The binder covered a largely hydrophobic surface on a short chain dehydrogenase from Paenibacillus, formed by two helical stretches and the loop leading into the second.

Target sequence: MDEAMMVVSTGHGEAGKNFVDVLLKRGFAVVVLVHSEEEGEQLQSLGAVTVRYIQEMADRNQLPLEFVVKNAFVFENSLPQCCQDIELCRSLCPQQLYVVSSNRAPVGLVYKGLGATYVIHSRSGDVSFLL

Starting minibinder, 85 residues: GLKELLAVAKEYAKTSKYKEELEYLIGIIETILTYRSKGPRAQKDPEYQFAVRVFRNFLPILFEMLRDDGATVYGPGKTFDHYFN

Predicted complex (target, then binder):
């Protein structure tokens, strides 16, 4: 059973896509969970990434992934969506769950309470230093 | 209780700079109240359980958001049990 890095929702702008690109270039196995087909198509153009559609997975009984999730990274799009994404990621039992958030007072505490290991406040969204 | 907190959240959401956050909390509270009206069996539903988890973690920061928005905040020290029940 191979380990993989997971990215959930690429958020606003290019940060999530750029991070997926960095992961691929460094040789990680990458699974990306996306909300839309358009997002999925953009990510497939980056390389050999496994893409899953969250709506298909949200049938409650998540089918097992072929991977053990090492680190999961949720790129915040909105408060409601981020909370749903954290709940989904938590159900996949990652070793660490990071939320990459815009600088908003104090919703990061909600994310940590829902199961985020760390909430990273970054305007650029660049979290490559975690690797 | 929850109905009183709901009324407060709705009133402040009209003008708050945290309007989106308060609107989410309002929906969470309404979800909790809806499931409660269906009885104890409905409270085992994962949707209810998720809503309670969100509410529990949101409550400590609610008063900070309201205070930062310029609201007069009375009587701190209320607990989750006070508002949830």
């Amino acid at each position: 059973m191979d380990e993989a890095m997971m990215v959930v929702s690429t958020g606003h702008g290019e940060a999530g896509k750029n991070f997926v690109d960095v992961l691929l270039k460094r040789g990680f196995a990458v699974v990306v969970l996306v909300h839309s087909e358009e997002e999925g198509e953009q990510l497939q153009s980056l390389g050999a990434v496994t893409v899953r559609y969250i709506q298909e997975m949200a049938d409650r009984n998540q089918l097992p992934l072929e991977f053990v999730v090492k680190n999961a990274f949720v790129f915040e799009n909105s408060l409601p969506q981020c909370c749903q994404d954290i709940e989904l990621c938590r159900s996949l039992c990652p070793q660490q769950l990071y939320v990459v958030s815009s600088n908003r007072a104090p919703v990061g505490l909600v994310y940590k309470g829902l199961g985020a290991t760390y909430v990273i406040h970054s305007r650029s969204g660049d979290v490559s230093f975690l690797l | 209780g929850l109905k009183e907190l709901l009324a407060v959240a709705k009133e402040y959401a009209k003008t708050s700079k945290y309007k989106e956050e308060l609107e989410y909390l309002i929906g969470i509270i309404e979800t909790i109240l809806t499931y409660r009206s269906k009885g104890p069996r409905a409270q085992k539903d994962p949707e209810y359980q998720f809503a309670v988890r969100v509410f529990r973690n949101f409550l400590p920061i609610l008063f900070e958001m309201l205070r930062d928005d310029g609201a007069t905040v009375y009587g701190p020290g209320k607990t989750f049990d006070h508002y949830f029940n």

One stretch ran from the target's L79 to R90, the loop carried N103, A105 and P106, and the other stretch ran from V107 to L114. All structures and binding effects described here were computed, and none was measured. Each design made one or two swaps in the parent, the best binder up to that point.

The first design examined Y24→W together with F50→H, and predicted binding was diminished. In the parent, Y24 on helix 2 lay against the target's L79, P80 and C83, while F50 on helix 4 covered the target's C83, Q84 and E87. The variant could not be placed reliably, and neither swap could be blamed alone.

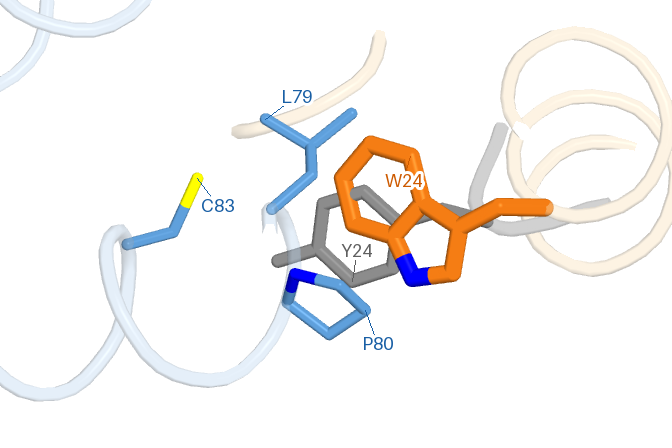
Y24→W beside the target's L79, P80 and C83, with the old side chain gray, the new one orange and target residues blue. In every panel, a dashed line is a polar contact in that particular model; the text goes by what most predictions agree on, which may be fewer bonds.

The swap F50→D rendered the modelled binder less sticky toward the target. No dependable pose emerged, but aspartate presumably gave up the ring's broad packing and brought a negative charge near the target's E87.

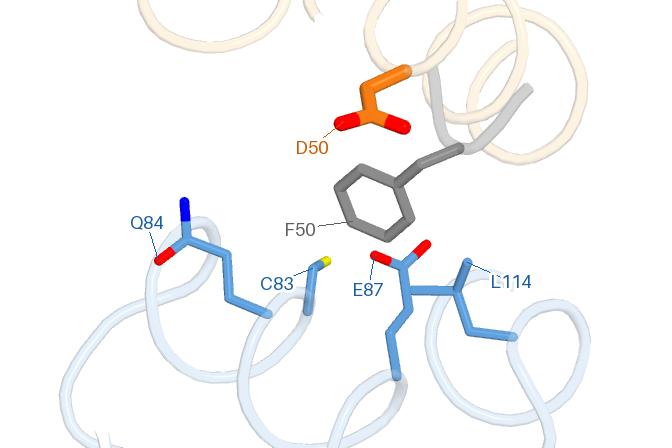
F50→D with the target's C83, Q84, E87 and L114.

Relative to the parent, I61→A was predicted to bind better. The isoleucine on helix 4 had touched the target's P106, V107, L109 and V110, whereas alanine reached only L109. The branched side chain may have crowded this patch, so that trimming it let the helix settle more comfortably. This design became the parent.

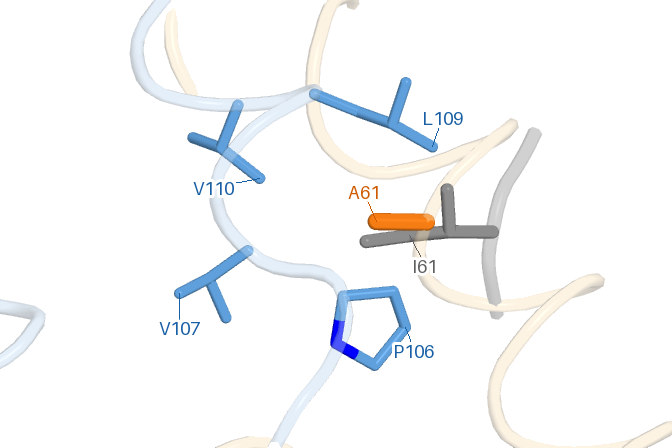
I61→A with the target's P106, V107, L109 and V110.

Binding was next computed for Y24→L, and the result was a large loss. The parent's tyrosine rested on the target's L79 and P80, while the leucine variant had no trustworthy pose. Aromatic rings often stack well against proline, which leucine probably could not imitate.

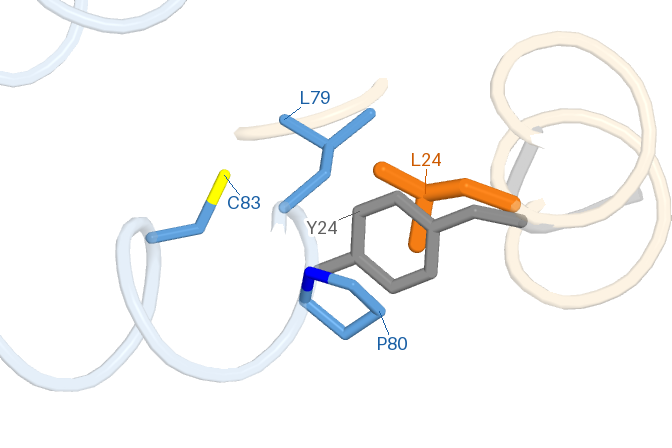
Y24→L near the target's L79, P80 and C83.

Taken on its own, F50→D in the parent now carrying A61 appeared to disfavor predicted binding strongly. Phenylalanine had still covered the target's C83, Q84 and E87, and with aspartate the binder's placement was again uncertain. The gain at position 61 had evidently not made the ring dispensable.

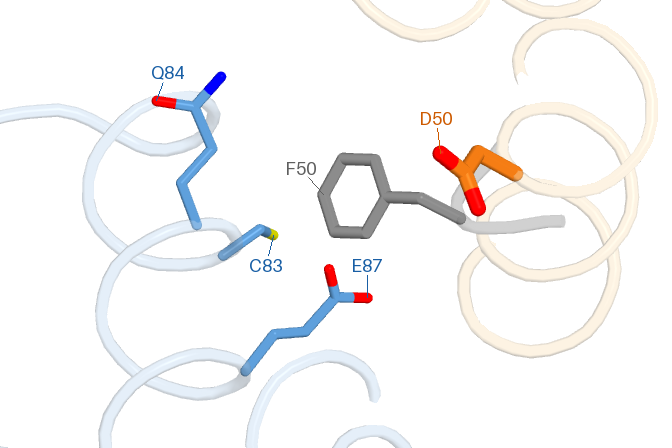
F50→D facing the target's C83, Q84 and E87.

In the modelled complex, the Y12→A variant bound more favorably than the parent. Neither residue at this helix 1 position made steady contact with the target, so the contacts did not explain the gain. The swap was carried forward.

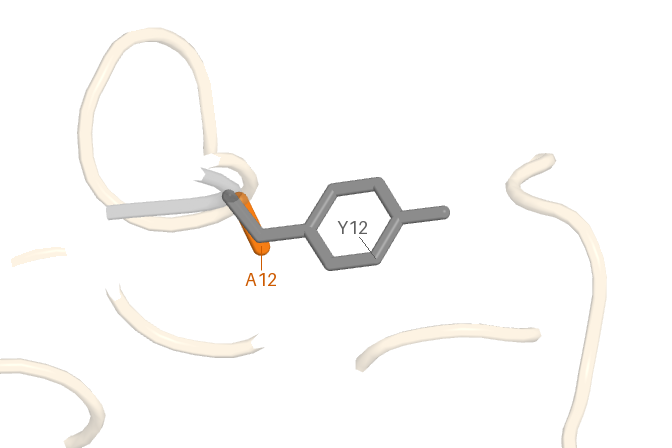
Y12→A, with no target residue close enough to be drawn.

The next design paired Y18→N with F58→V, and predicted binding was greatly diminished. The binder's Y18 had reached from a loop to the target's A105 and P106, and F58 on helix 4 had bridged the target's L79 and V110. Losing two rings probably removed much of the buried surface, but the pose was unreliable and their shares could not be separated.

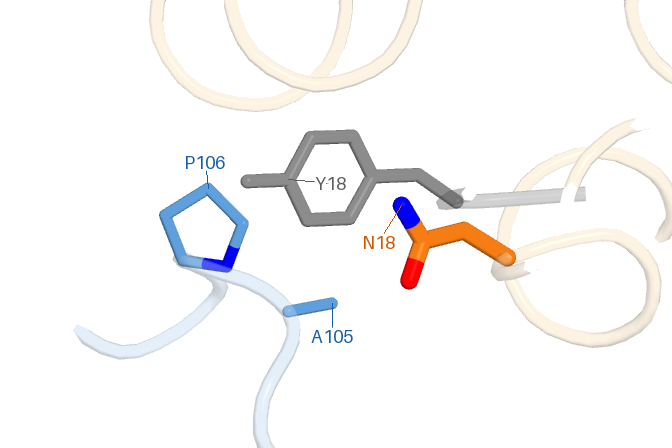
Y18→N beside the target's A105 and P106.

The swap A61→L made the binder less sticky in the prediction. Leucine met the target's P106 and V107 instead of L109. Elsewhere, the binder's Y24 regained the target's C83, but its Y18 and E64 lost the target's P106, and its E21 lost a hydrogen bond to the target's N103. Like isoleucine, leucine seemed too bulky for the best fit of the surrounding interface.

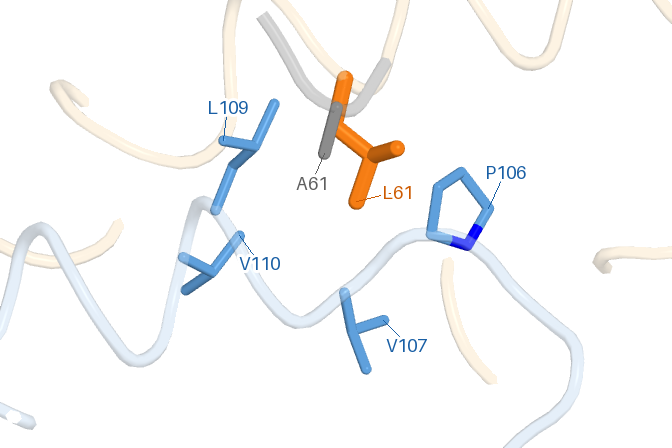
A61→L among the target's P106, V107, L109 and V110.

Compared with the parent, a design combining N57→A and A71→V was expected to bind better. On helix 4, asparagine had touched only the target's G113, whereas alanine nestled against V110, G113 and L114. Glycine leaves a shallow hollow on a helix, well suited to a methyl group. The binder's loop position 71 had no steady contact before or after, making position 57 the likelier, though unproven, source of the gain. Both swaps were kept.

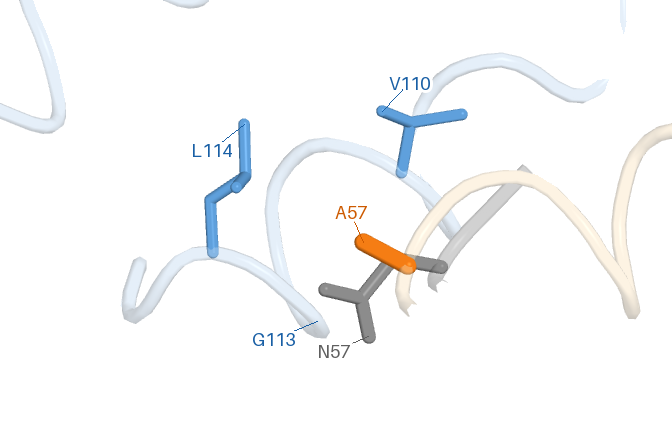
N57→A against the target's V110, G113 and L114.

For V54→F, the computed result was a large loss of binding relative to the parent. Valine on helix 4 had packed against the target's L114, while phenylalanine met C83 and V110 instead. The ring was probably too large for the space that valine filled.

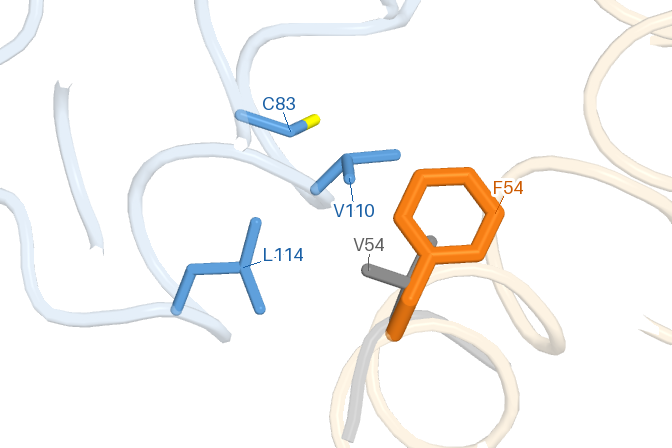
V54→F with the target's C83, V110 and L114.

By itself, Y24→I appeared to weigh heavily against predicted binding. Isoleucine still touched the target's L79 and P80, but other contacts shifted. The binder's Y18 and E21 left the target's A105 and met R104 and V107, respectively, the hydrogen bond to the target's N103 disappeared, and the binder's E64 picked up the target's L109. As with leucine, hydrophobicity seemed a poor substitute for the shape of tyrosine.

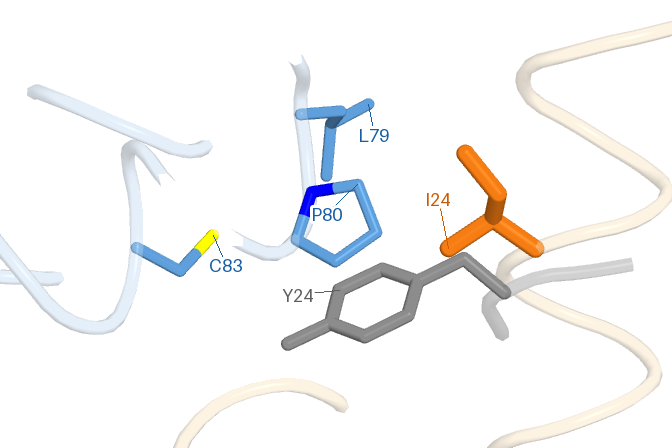
Y24→I beside the target's L79, P80 and C83.

Modelled with the target, the variant carrying Y18→F and P60→M bound less favorably than the parent. Phenylalanine kept the packing on the target's A105 and P106, and methionine on helix 4, like proline, only grazed the target's L109. These contacts did not explain the loss, which could have come from either swap.

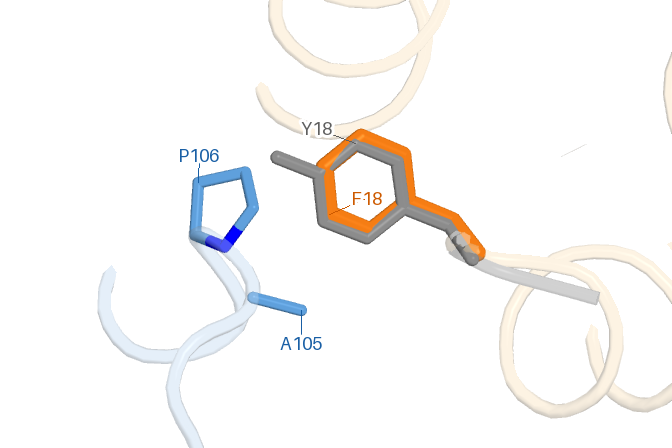
Y18→F next to the target's A105 and P106.

When R53→K was examined, predicted binding was essentially unaffected. Lysine preserved the salt bridge from helix 4 to the target's E87 and avoided arginine's close approach to the like-charged target residue R90. Either positive side chain seemed adequate, and the parent kept R53.

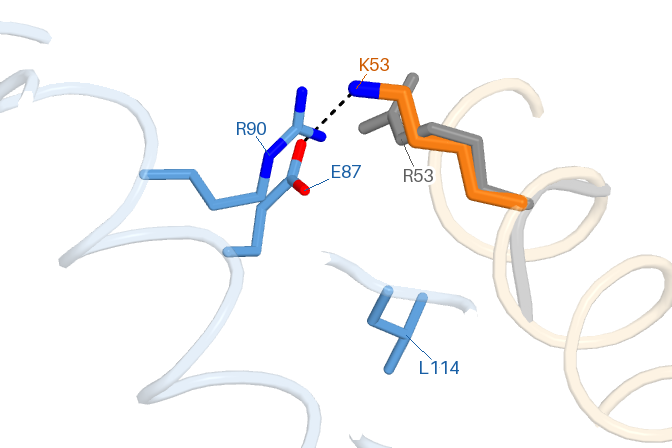
R53→K with the target's E87, R90 and L114.

The swap A57→M left the modelled binder far less sticky. Methionine retained the target's V110 and G113 but lost L114, and the binder's A61 parted from the target's L109. A long side chain opposite glycine plausibly propped the helices apart.

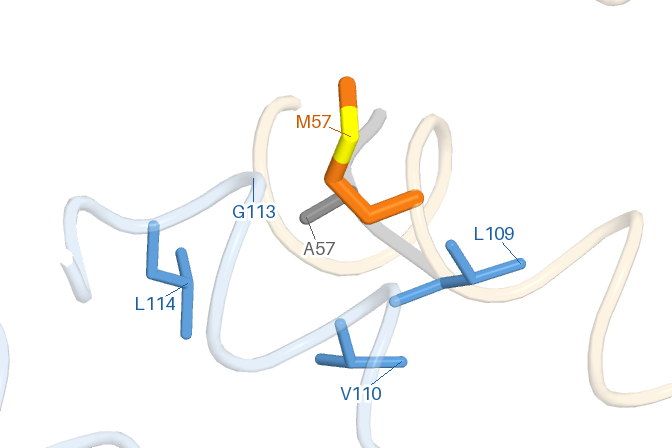
A57→M near the target's L109, V110, G113 and L114.

Relative to the parent, L33→I was predicted to bind about the same. Neither isomer at this helix 2 position held a steady contact with the target, and the swap was not retained.

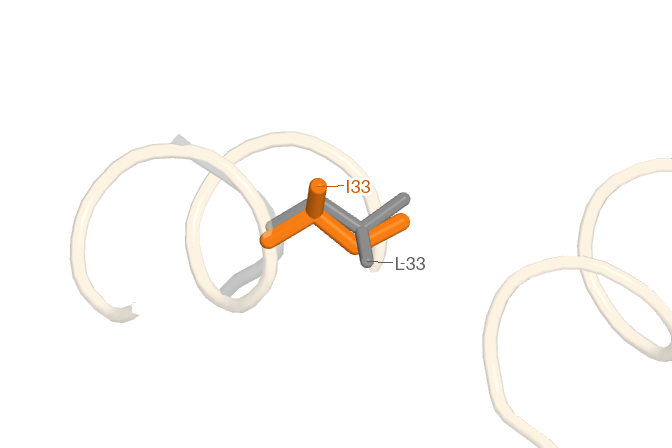
L33→I, with no target residue near enough to be shown.

Binding was computed for Y24→D combined with F50→W, and the result was a large loss. Aspartate stayed against the target's L79 and P80, a nonpolar setting ill suited to a charge, while tryptophan kept the target's Q84 but lost C83 and E87. The binder's E21 shifted from the target's L79 to V107, and its V54 from the target's L114 to C83. Either swap might have disturbed the fit.

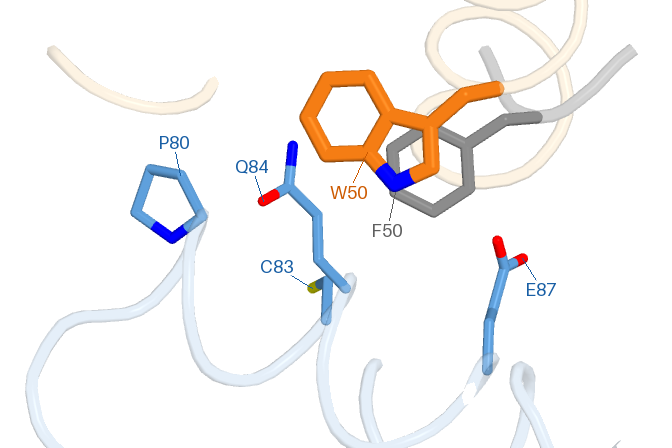
F50→W with the target's P80, C83, Q84 and E87.

The best design overall carried Y12→A, N57→A, I61→A and A71→V. It had a confidently modelled interface and was predicted to bind far better than the start.

Final sequence: GLKELLAVAKEAAKTSKYKEELEYLIGIIETILTYRSKGPRAQKDPEYQFAVRVFRAFLPALFEMLRDDGVTVYGPGKTFDHYFN

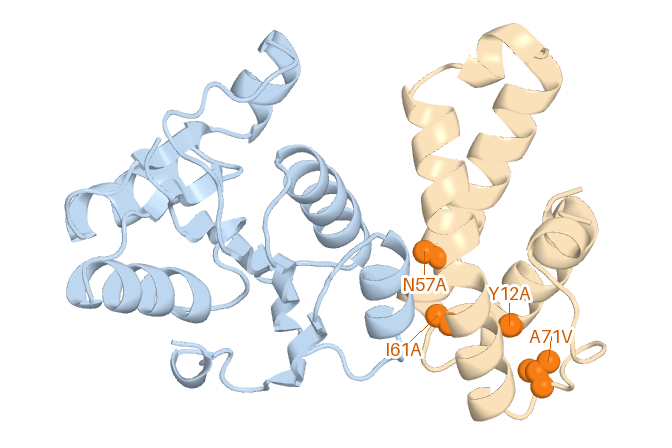
The final complex, with the target pale blue, the binder pale orange and side chains that differ from the start as orange spheres.

Against this target, the predictions favored aromatic residues around a helix face that was kept low. The binder's Y24 lay on the target's L79 and P80, and its F50 on the target's C83, Q84 and E87. Its Y18 and F58 added further ring packing, although they were changed only in paired swaps. Opposite the target's L109 to L114, the preferred binder residues were small and nonpolar: alanine at 57 and 61, and valine at 54. Arginine or lysine at binder position 53 paired with the target's E87, and the binder's E21 hydrogen-bonded to the target's N103. Alanine was also favored at position 12, for no reason visible in the contacts. The changes to avoid were added bulk at 54, 57 or 61, an aliphatic replacement for Y24, and a negative charge in place of F50.